# Substitutions in a minibinder against the lipoprotein Blc

The target is the bacterial outer membrane lipoprotein Blc: MKLIRQFMLFSLSLMLLGCTGMPDTVKPVTGFDLDRYLGKWYEVARLDHSFERGLDNVSATYSMNDDGSVKVLNRGWDTEDKEWSEAIGKAKFVEAQDIAHLKVSFFGPFYGSYVVYYLEEDYSVALVSGYNSDYFWILSRTPTIESQKLEQYVEVAKNAGFDTASLIYLTMTKRKPINV

The starting design is a 93-residue minibinder: EKTYEIYSFKEDDDEYKVAIVIIKDGEIEEIIFIRLKKRKDGTWKVRVFYEKVKPGGKEKKYKVKILYDNDDYFYLELYDDNDNYVVSFIVDK

Structure prediction before any mutation:
């Protein structure tokens, strides 16, 4: 017999709504300046997961909501449906605002961890972890990263314990622009 | 042996979101997210997402059927990788 319960009850699942952990091998960047992190980031590489499966030309744009939280606008080209996919989420700091440990939600009270554990001094490239080692992204201000630098970032991720052999690398070309 | 907690969220008249938390032995086993988004032609697009609760876990490709869609609610069914019925639920509009 299957129990069906459609309700906002306090339950074990609500205790996990703030899953804000990270792999033991990463630490969030300190001295983090959110204002410098805002704006558009291109996804250069990811570990595959259902939320982004089959997407290319992926980007994330961060801006401030009126309530002080961070608006997250994710866009990607859905290669199966041949159309742009868009998702809007909300991010908040887990710790102090100068520690790059955030939580992001796209589904009501369900939050996932967002940890910047490597950030270039000029905020040009960021390596981001989710709450475990299955979730990892390389983000860049530019659509591509020079291959020697990219190899160095991949080595950083490998040393942090991510399965870099499984990385999906993205190219940002040859797609119909959104709403054009 | 499994229990299901189902949470639904109305974003607007053209978008509904669902979270299905699958619990076994008092622990969260799996979390499935569903987005229902109305197309321009009035049909509904369904997307199903799988949260890997434990690192290295195998993703399962669940499917959702809209069995009934009226002004008041959706009647939905969840199916597993092998097209076996899992659970039915209602999403109020």
């Amino acid at each position: 017999m299957k129990l069906i319960r459609q309700f906002m009850l306090f339950s074990l699942s609500l205790m996990l709504l703030g899953c804000t952990g990270m792999p033991d091998t990463v630490k969030p960047v300190t001295g983090f300046d959110l204002d410098r992190y805002l704006g558009k980031w291109y996804e250069v590489a990811r570990l595959d997961h259902s939320f982004e499966r089959g997407l290319d030309n992926v980007s994330a744009t961060y801006s401030m909501n009126d309530d002080g939280s961070v608006k997250v606008l994710n866009r990607g080209w859905d290669t199966e449906d041949k159309e742009w996919s868009e998702a809007i989420g909300k991010a908040k700091f887990v710790e102090a605002q100068d520690i790059a440990h955030l939580k992001v939600s796209f589904f009501g009270p369900f939050y996932g961890s967002y940890v910047v554990y490597y950030l270039e001094e000029d905020y040009s490239v960021a390596l981001v972890s989710g709450y475990n080692s299955d979730y990892f992204w390389i983000l860049s201000r530019t659509p591509t990263i020079e291959s020697q630098k990219l190899e160095q970032y991949v080595e950083v991720a490998k040393n942090a314990g991510f399965d870099t052999a499984s990385l999906i690398y993205l190219t940002m070309t040859k797609r119909k622009p959104i709403n054009v | 042996e499994k229990t299901y907690e189902i949470y639904s969220f109305k974003e607007d008249d053209d978008e509904y979101k669902v979270a299905i938390v699958i619990i076994k032995d008092g622990e969260i086993e799996e979390i499935i997210f569903i987005r229902l988004k109305k197309r321009k032609d009035g049909t509904w697009k369904v997307r199903v997402f799988y949260e890997k609760v434990k690192p290295g876990g195998k993703e399962k490709k669940y499917k959702v059927k809209i069995l009934y869609d009226n002004d008041d609610y959706f009647y939905l069914e969840l199916y597993d990788d092998n097209d076996n019925y899992v659970v039915s639920f209602i999403v109020d509009k």

The binder's first strand pairs with the target's N-terminal segment, which in lipoproteins is normally cut off during maturation. Its sheet covers the target's Phe51, Phe107 and Phe110, with salt bridges nearby.

All structures and binding outcomes here are computed, not measured. Each design is built on the best so far, the incumbent, and compared with it.

## A19F and P55H

The binder's Ala19, in strand 2, rests on the target's Phe110, and its loop residue Pro55 on Asn132. Do A19F and P55H leave affinity intact?

No, predicted affinity drops, and the starting design stays. Phe19 still meets the target's Phe110, but the binder's Tyr7, Phe9 and Val21 lose it, and His55 only grazes the target. The larger ring may crowd its neighbors, though either substitution could be responsible.

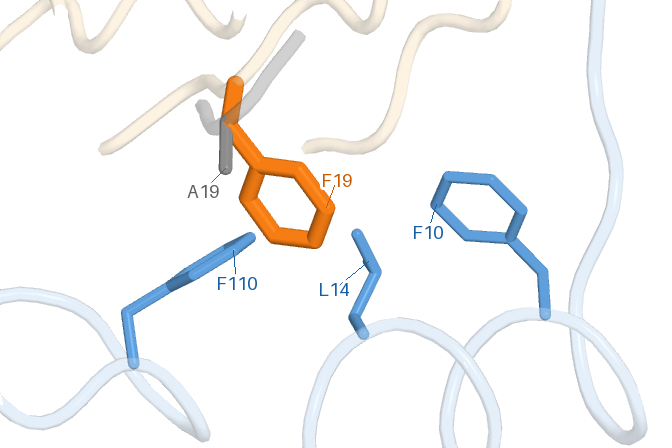
A19F beside the target's Phe10, Leu14 and Phe110, with the old side chain gray, the new one orange and target residues blue. In every panel, a dashed line is a polar contact in that particular model; a bond that most other predictions lack is treated as absent in the text.

## K2I, T3I, F9W and E51M

In the binder's first strand, Lys2 and Thr3 have no steady partner, while Phe9 lies on the target's Gly108, Pro109 and Phe110. Glu51, in strand 4, brushes the target's Phe51, Tyr131 and Tyr135. Could these four substitutions boost binding?

Yes, predicted binding improves, making this the incumbent. Ile2 pairs with the backbone of the target's Met1 and Leu3, Ile3 packs against Leu3, and Met51 meets Cys19. Trp9 spans the target's Leu9, Phe107, Gly108 and Phe110. Extended strand pairing and more buried nonpolar surface plausibly share the credit.

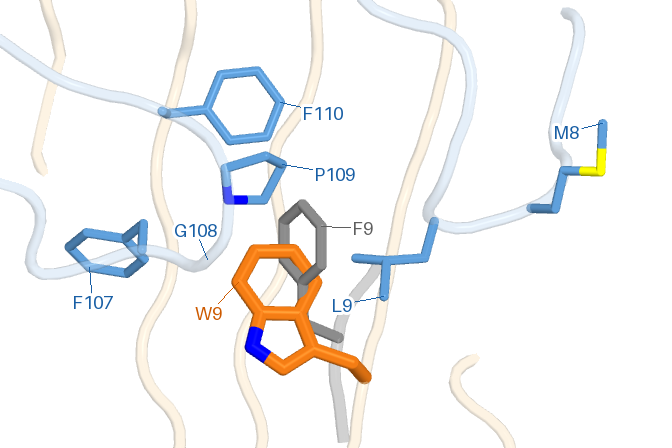
F9W with the target's Leu9, Phe107, Gly108 and Phe110.

## S8T

The binder's Ser8, in strand 1, has no lasting target contact in the incumbent. Would you expect S8T to help engagement?

No, modelled engagement seems unaffected, so Ser8 stays. Thr8 forms a backbone hydrogen bond with the target's Phe7. Threonine suits strands, but that brings no evident benefit here.

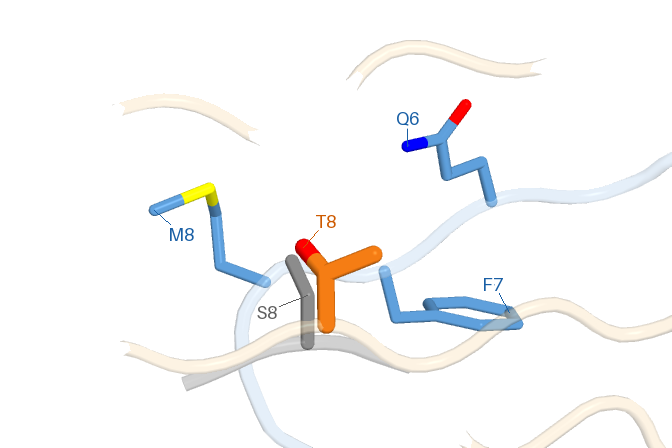
S8T next to the target's Gln6, Phe7 and Met8.

## R35Y and F49I

The binder's Arg35, in strand 3, hydrogen-bonds to the target's Glu86 backbone and leans on Phe107. Its Phe49, in strand 4, covers the target's Ser50, Phe51 and Phe107. Is binding lost with R35Y and F49I?

Yes, predicted binding declines, and the incumbent holds. Both replacements keep their packing partners, but the Glu86 bond disappears. That loss could explain it, as could isoleucine covering the target's rings less well.

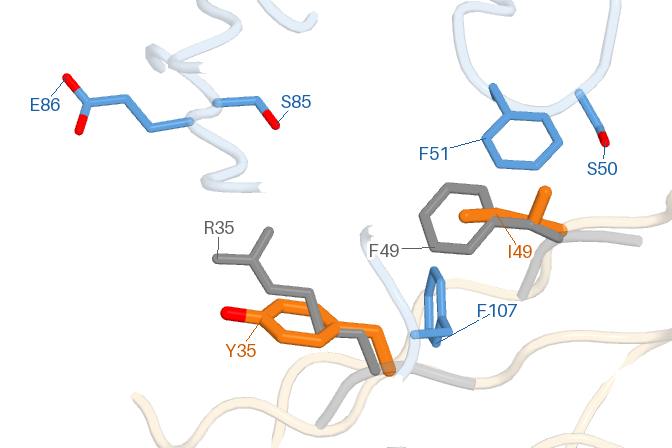
F49I and R35Y among the target's Ser50, Phe51, Glu86 and Phe107.

## I2K

The binder's Ile2 pairs with the backbone of the target's Met1 and Leu3. Does returning to lysine leave affinity intact?

Yes, computed affinity is about the same, and Ile2 stays. Lys2 keeps the Leu3 pairing but loses Met1. Since the reversal costs so little, K2I probably did not drive the earlier gain.

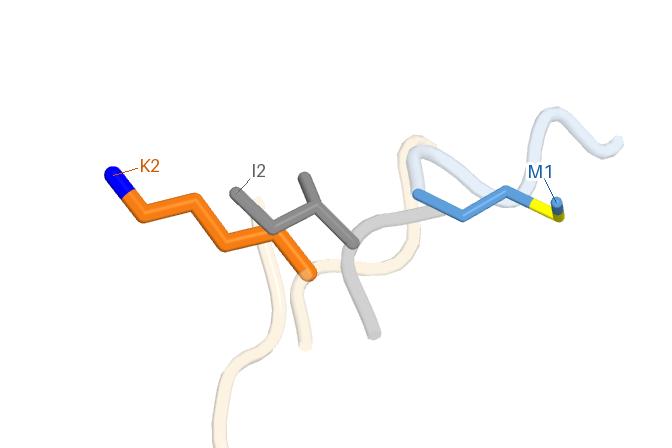
I2K near the target's Met1.

## Y7N and V53L

The binder's Tyr7, in strand 1, packs against the target's Phe7 and Leu9, and its loop residue Val53 against Leu17. Could Y7N and V53L strengthen binding?

No, predicted binding stays level, and neither is kept. The binder shifts, leaving Asn7 with only glancing contacts. The backbone of Leu53 bonds to the target's Asn132, and the binder's Lys52 engages Asp134 and Tyr135, perhaps offsetting the lost ring.

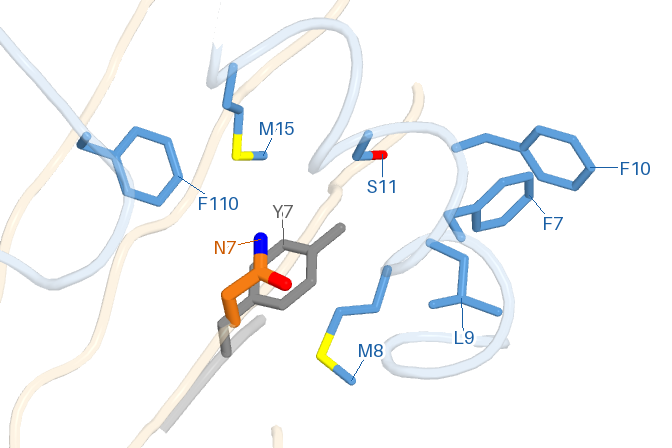
Y7N with the target's Phe7, Met8, Leu9 and Phe110.

## F89L

The binder's Phe89, in strand 7, only skims the target's Gln6. Should F89L help the binder engage?

No, the prediction hardly moves, so Phe89 remains. Leu89 skims the same residue, suggesting that this position contributes little directly.

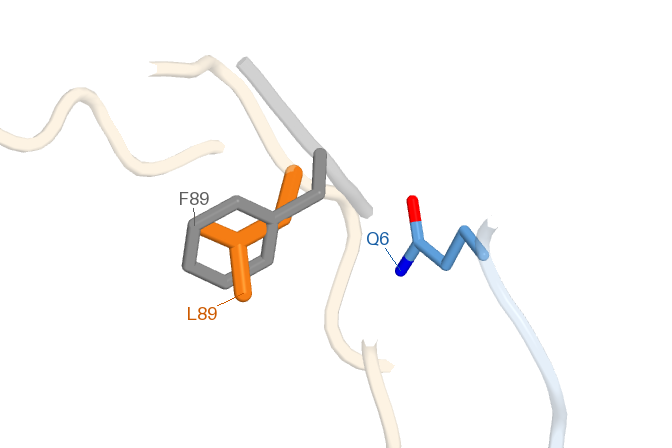
F89L beside the target's Gln6.

## Y7P, W9H, R47H and I90V

The binder's Tyr7 and Trp9 both meet the target's Leu9, with Trp9 also reaching Phe107 and Phe110. Its Arg47, in strand 4, forms a salt bridge with the target's Asp78, and Ile90, in strand 7, bonds through its backbone to Gln6. Is binding lost with these substitutions?

Yes, predicted binding falls sharply, and the incumbent stands. The binder moves, Pro7, His9 and His47 have no steady partners, and Val90 makes only slight contact. Proline lacks the backbone NH used in sheets, while histidine offers neither tryptophan's surface nor arginine's dependable charge. Any of these could contribute.

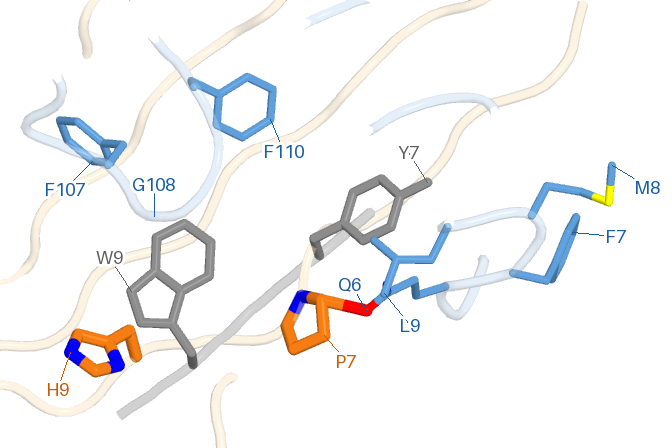
Y7P and W9H near the target's Phe7, Leu9, Phe107 and Phe110.

## W9I and F33M

The binder's Trp9 shares the target's Phe107 and Phe110 with Phe33, which sits in strand 3 and also touches Phe51. Does affinity survive W9I and F33M?

No, modelled affinity drops, so both aromatics stay. Met33 keeps the same partners, but Ile9 reaches only the target's Leu9 and Gly108. Losing contact with the phenylalanines is a plausible cause, although F33M may add to it.

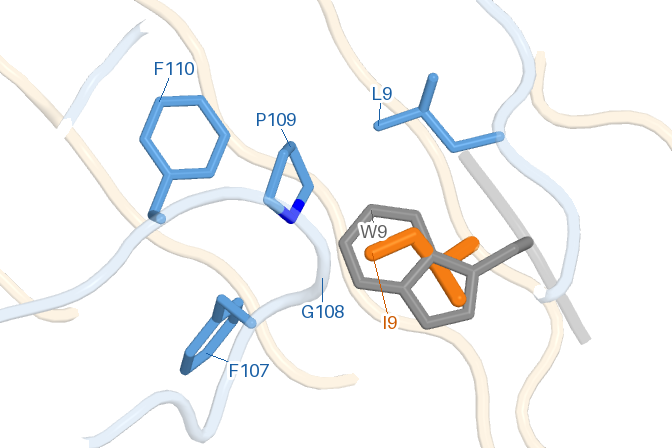
W9I with the target's Leu9, Phe107, Gly108 and Phe110.

## Y4M, I6W, W9L and R35H

The binder's Tyr4 and Ile6 pair with the target's backbone at Leu3, Arg5 and Phe7. Its Trp9 and Arg35 both touch the target's Phe107, and Arg35 bonds to Glu86. Could this set boost binding?

No, it is predicted to reduce binding, and is discarded. The binder shifts and the pairing at positions 4 and 6 disappears, though Trp6 leans on the target's Arg5. Leu9 of the binder scarcely reaches the target, and His35 loses the Glu86 bond. The cost is probably shared.

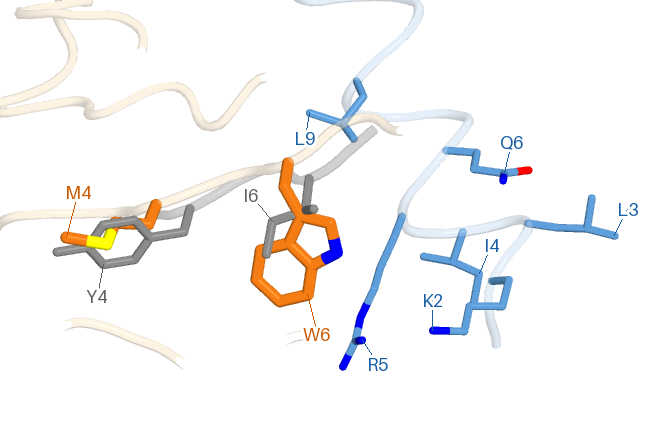
I6W and Y4M along the target's strand from Lys2 to Gln6.

## K52A and V87L

The binder's Lys52, in strand 4, has no steady partner in the incumbent, and its Val87, in strand 7, packs against the target's Ile4. Would you expect K52A and V87L to help?

Yes, the prediction says they should, and this becomes the incumbent. The backbone of Ala52 bonds to the target's Tyr131, while Leu87 stays on Ile4. Trimming a flexible lysine may let the backbone settle, or leucine may fit better; the effects are not separated.

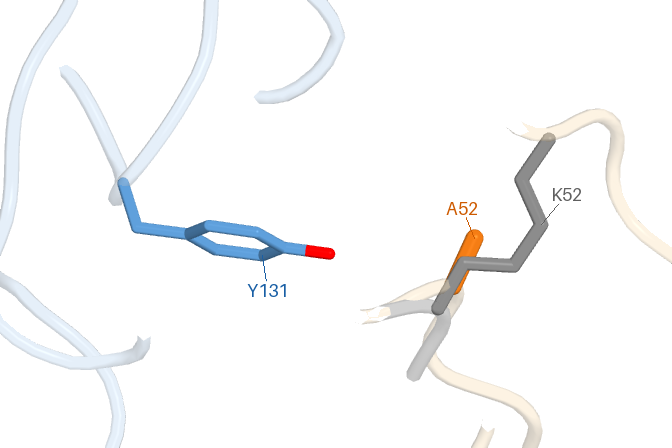
K52A beside the target's Tyr131.

## E5Y, W9M, V21W and F33V

The binder's Glu5, in strand 1, forms a salt bridge with the target's Arg5 and touches Phe7. Its Trp9, Val21 (strand 2) and Phe33 all meet the target's Phe110. Is binding lost with these four?

Yes, computed binding declines steeply, and none is kept. The binder shifts, the salt bridge goes, and pairing with the target's first residues frays. Met9 keeps only the target's Gly108, and Val33 only Phe107. Trp21 adds contacts with the target's Leu12 and Met15, apparently too little to compensate.

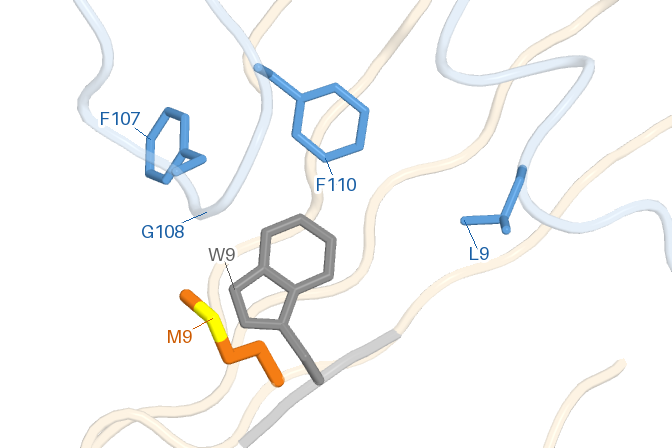
W9M near the target's Leu9, Phe107, Gly108 and Phe110.

## K17V

The binder's Lys17, in strand 2, lies against the target's Phe107 and hydrogen-bonds to the backbone of Phe106. Does K17V leave affinity intact?

No, predicted affinity plunges, so Lys17 stays. Val17 still touches the target's Phe107 but cannot make the bond. Lysine seems to do two jobs, packing with its long chain and anchoring the loop with its amine. With only one substitution, the attribution is unusually clear.

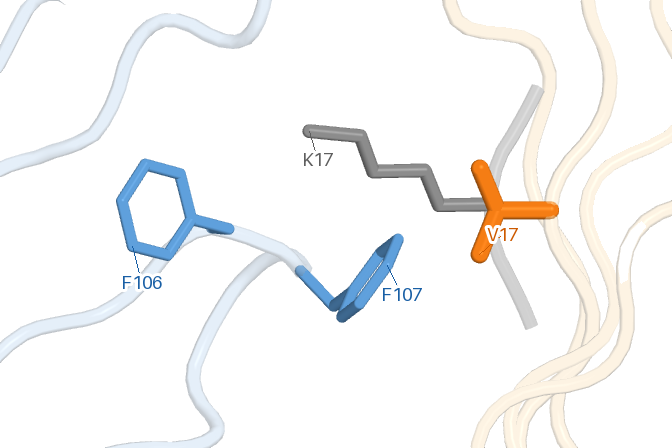
K17V with the target's Phe106 and Phe107.

## E5Q, E59L, V86T and F89Y

The binder's Glu5 and loop residue Glu59 form salt bridges with the target's Arg5 and Arg53, respectively. In strand 7, the backbone of Val86 bonds to the target's Lys2, and Phe89 skims Gln6. Could these substitutions improve binding?

No, modelled binding weakens, and the incumbent remains. The new residues make faint contact at most, and the binder's Ile2 and Ile3 lose their partners. Removing the acids that face the target's arginines is a likely contributor.

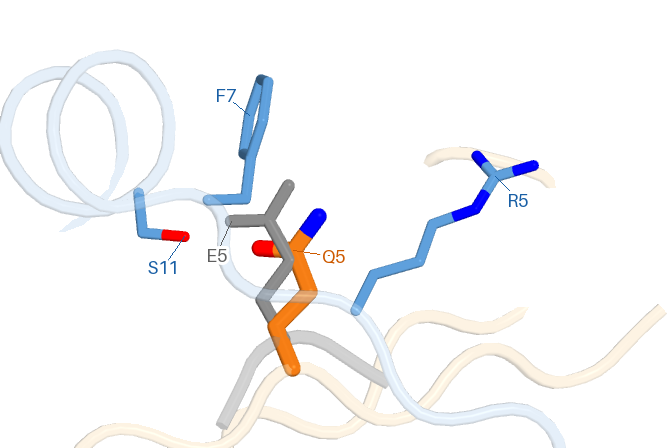
E5Q near the target's Arg5, Phe7 and Ser11.

## E5H and R35I

The binder's Glu5 holds the target's Arg5, while its Arg35 bonds to the Glu86 backbone and rests on Phe107. Would you expect E5H and R35I to aid engagement?

No, they are predicted to hinder it, and are dropped. His5 has no steady contact, Ile35 keeps only the target's Phe107, and the start of the binder's first strand comes loose again. Every replacement of Glu5 accompanies such fraying, suggesting that its salt bridge steadies the pairing, though none is tested alone.

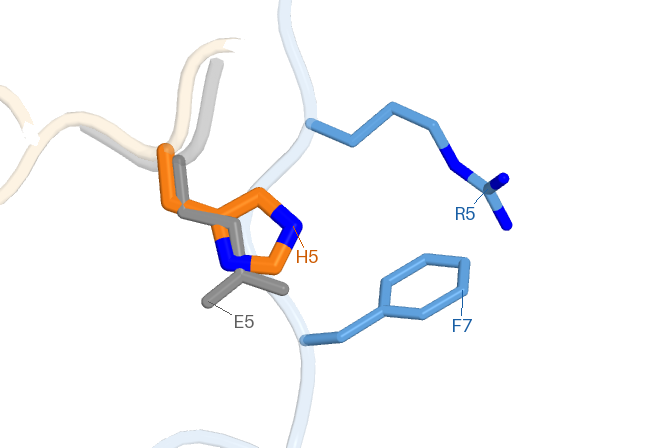
E5H beside the target's Arg5 and Phe7.

## I31Y

The binder's Ile31, in strand 3, just brushes the target's Phe110. Is binding lost with I31Y?

No, predicted binding is gained, giving a new incumbent. Tyr31 packs against the target's Phe110, probably because its ring spans a gap that isoleucine leaves open. Elsewhere, the binder's Met51 meets the target's Phe51, and its Val53 and Pro55 engage Asn132.

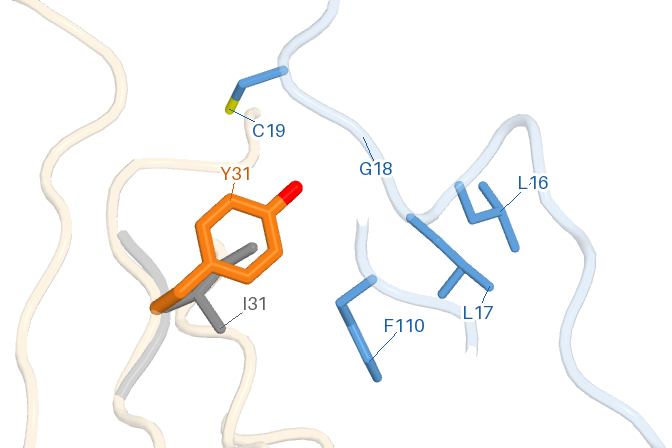
I31Y with the target's Leu16, Leu17, Cys19 and Phe110.

## The resulting design

The I31Y design, which also carries K2I, T3I, F9W, E51M, K52A and V87L, is the best overall: EIIYEIYSWKEDDDEYKVAIVIIKDGEIEEYIFIRLKKRKDGTWKVRVFYMAVKPGGKEKKYKVKILYDNDDYFYLELYDDNDNYVLSFIVDK

It is predicted to bind far better than the starting design, and its modelled interface is confident.

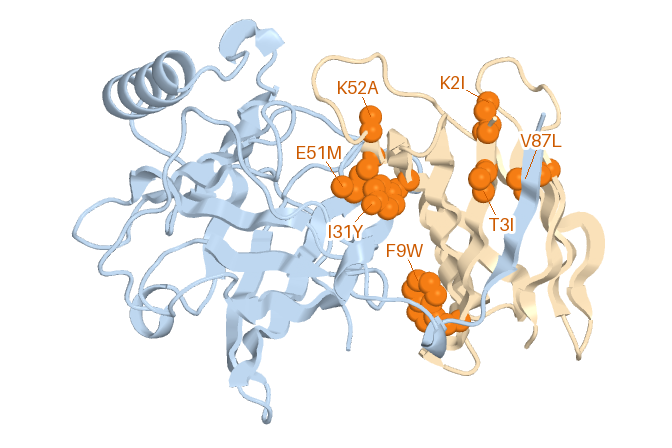
The final complex, with the target pale blue, the binder pale orange and side chains that differ from the start as orange spheres.

## What this target wants

The predictions favor a binder strand paired with the target's N-terminal segment, with Tyr4 and Ile6 supplying backbone bonds and Glu5 facing the target's Arg5. They also favor broad aromatic cover of the target's Phe51, Phe107 and Phe110, from the binder's Trp9, Tyr31, Phe33 and Phe49.

Around that patch, long charged side chains on the binder are preferred: Lys17 for the target's Phe106 backbone, Arg35 for its Glu86 backbone, Arg47 for Asp78 and Glu59 for Arg53. Only Lys17 and Tyr31 among these positions are supported by single substitutions. Binder positions 2, 8 and 89 tolerate the changes tried.

The predictions argue against shrinking Trp9, removing those polar anchors, putting proline in the pairing strand, or adding bulk at binder positions 19 and 21, which already touch the target's Phe110.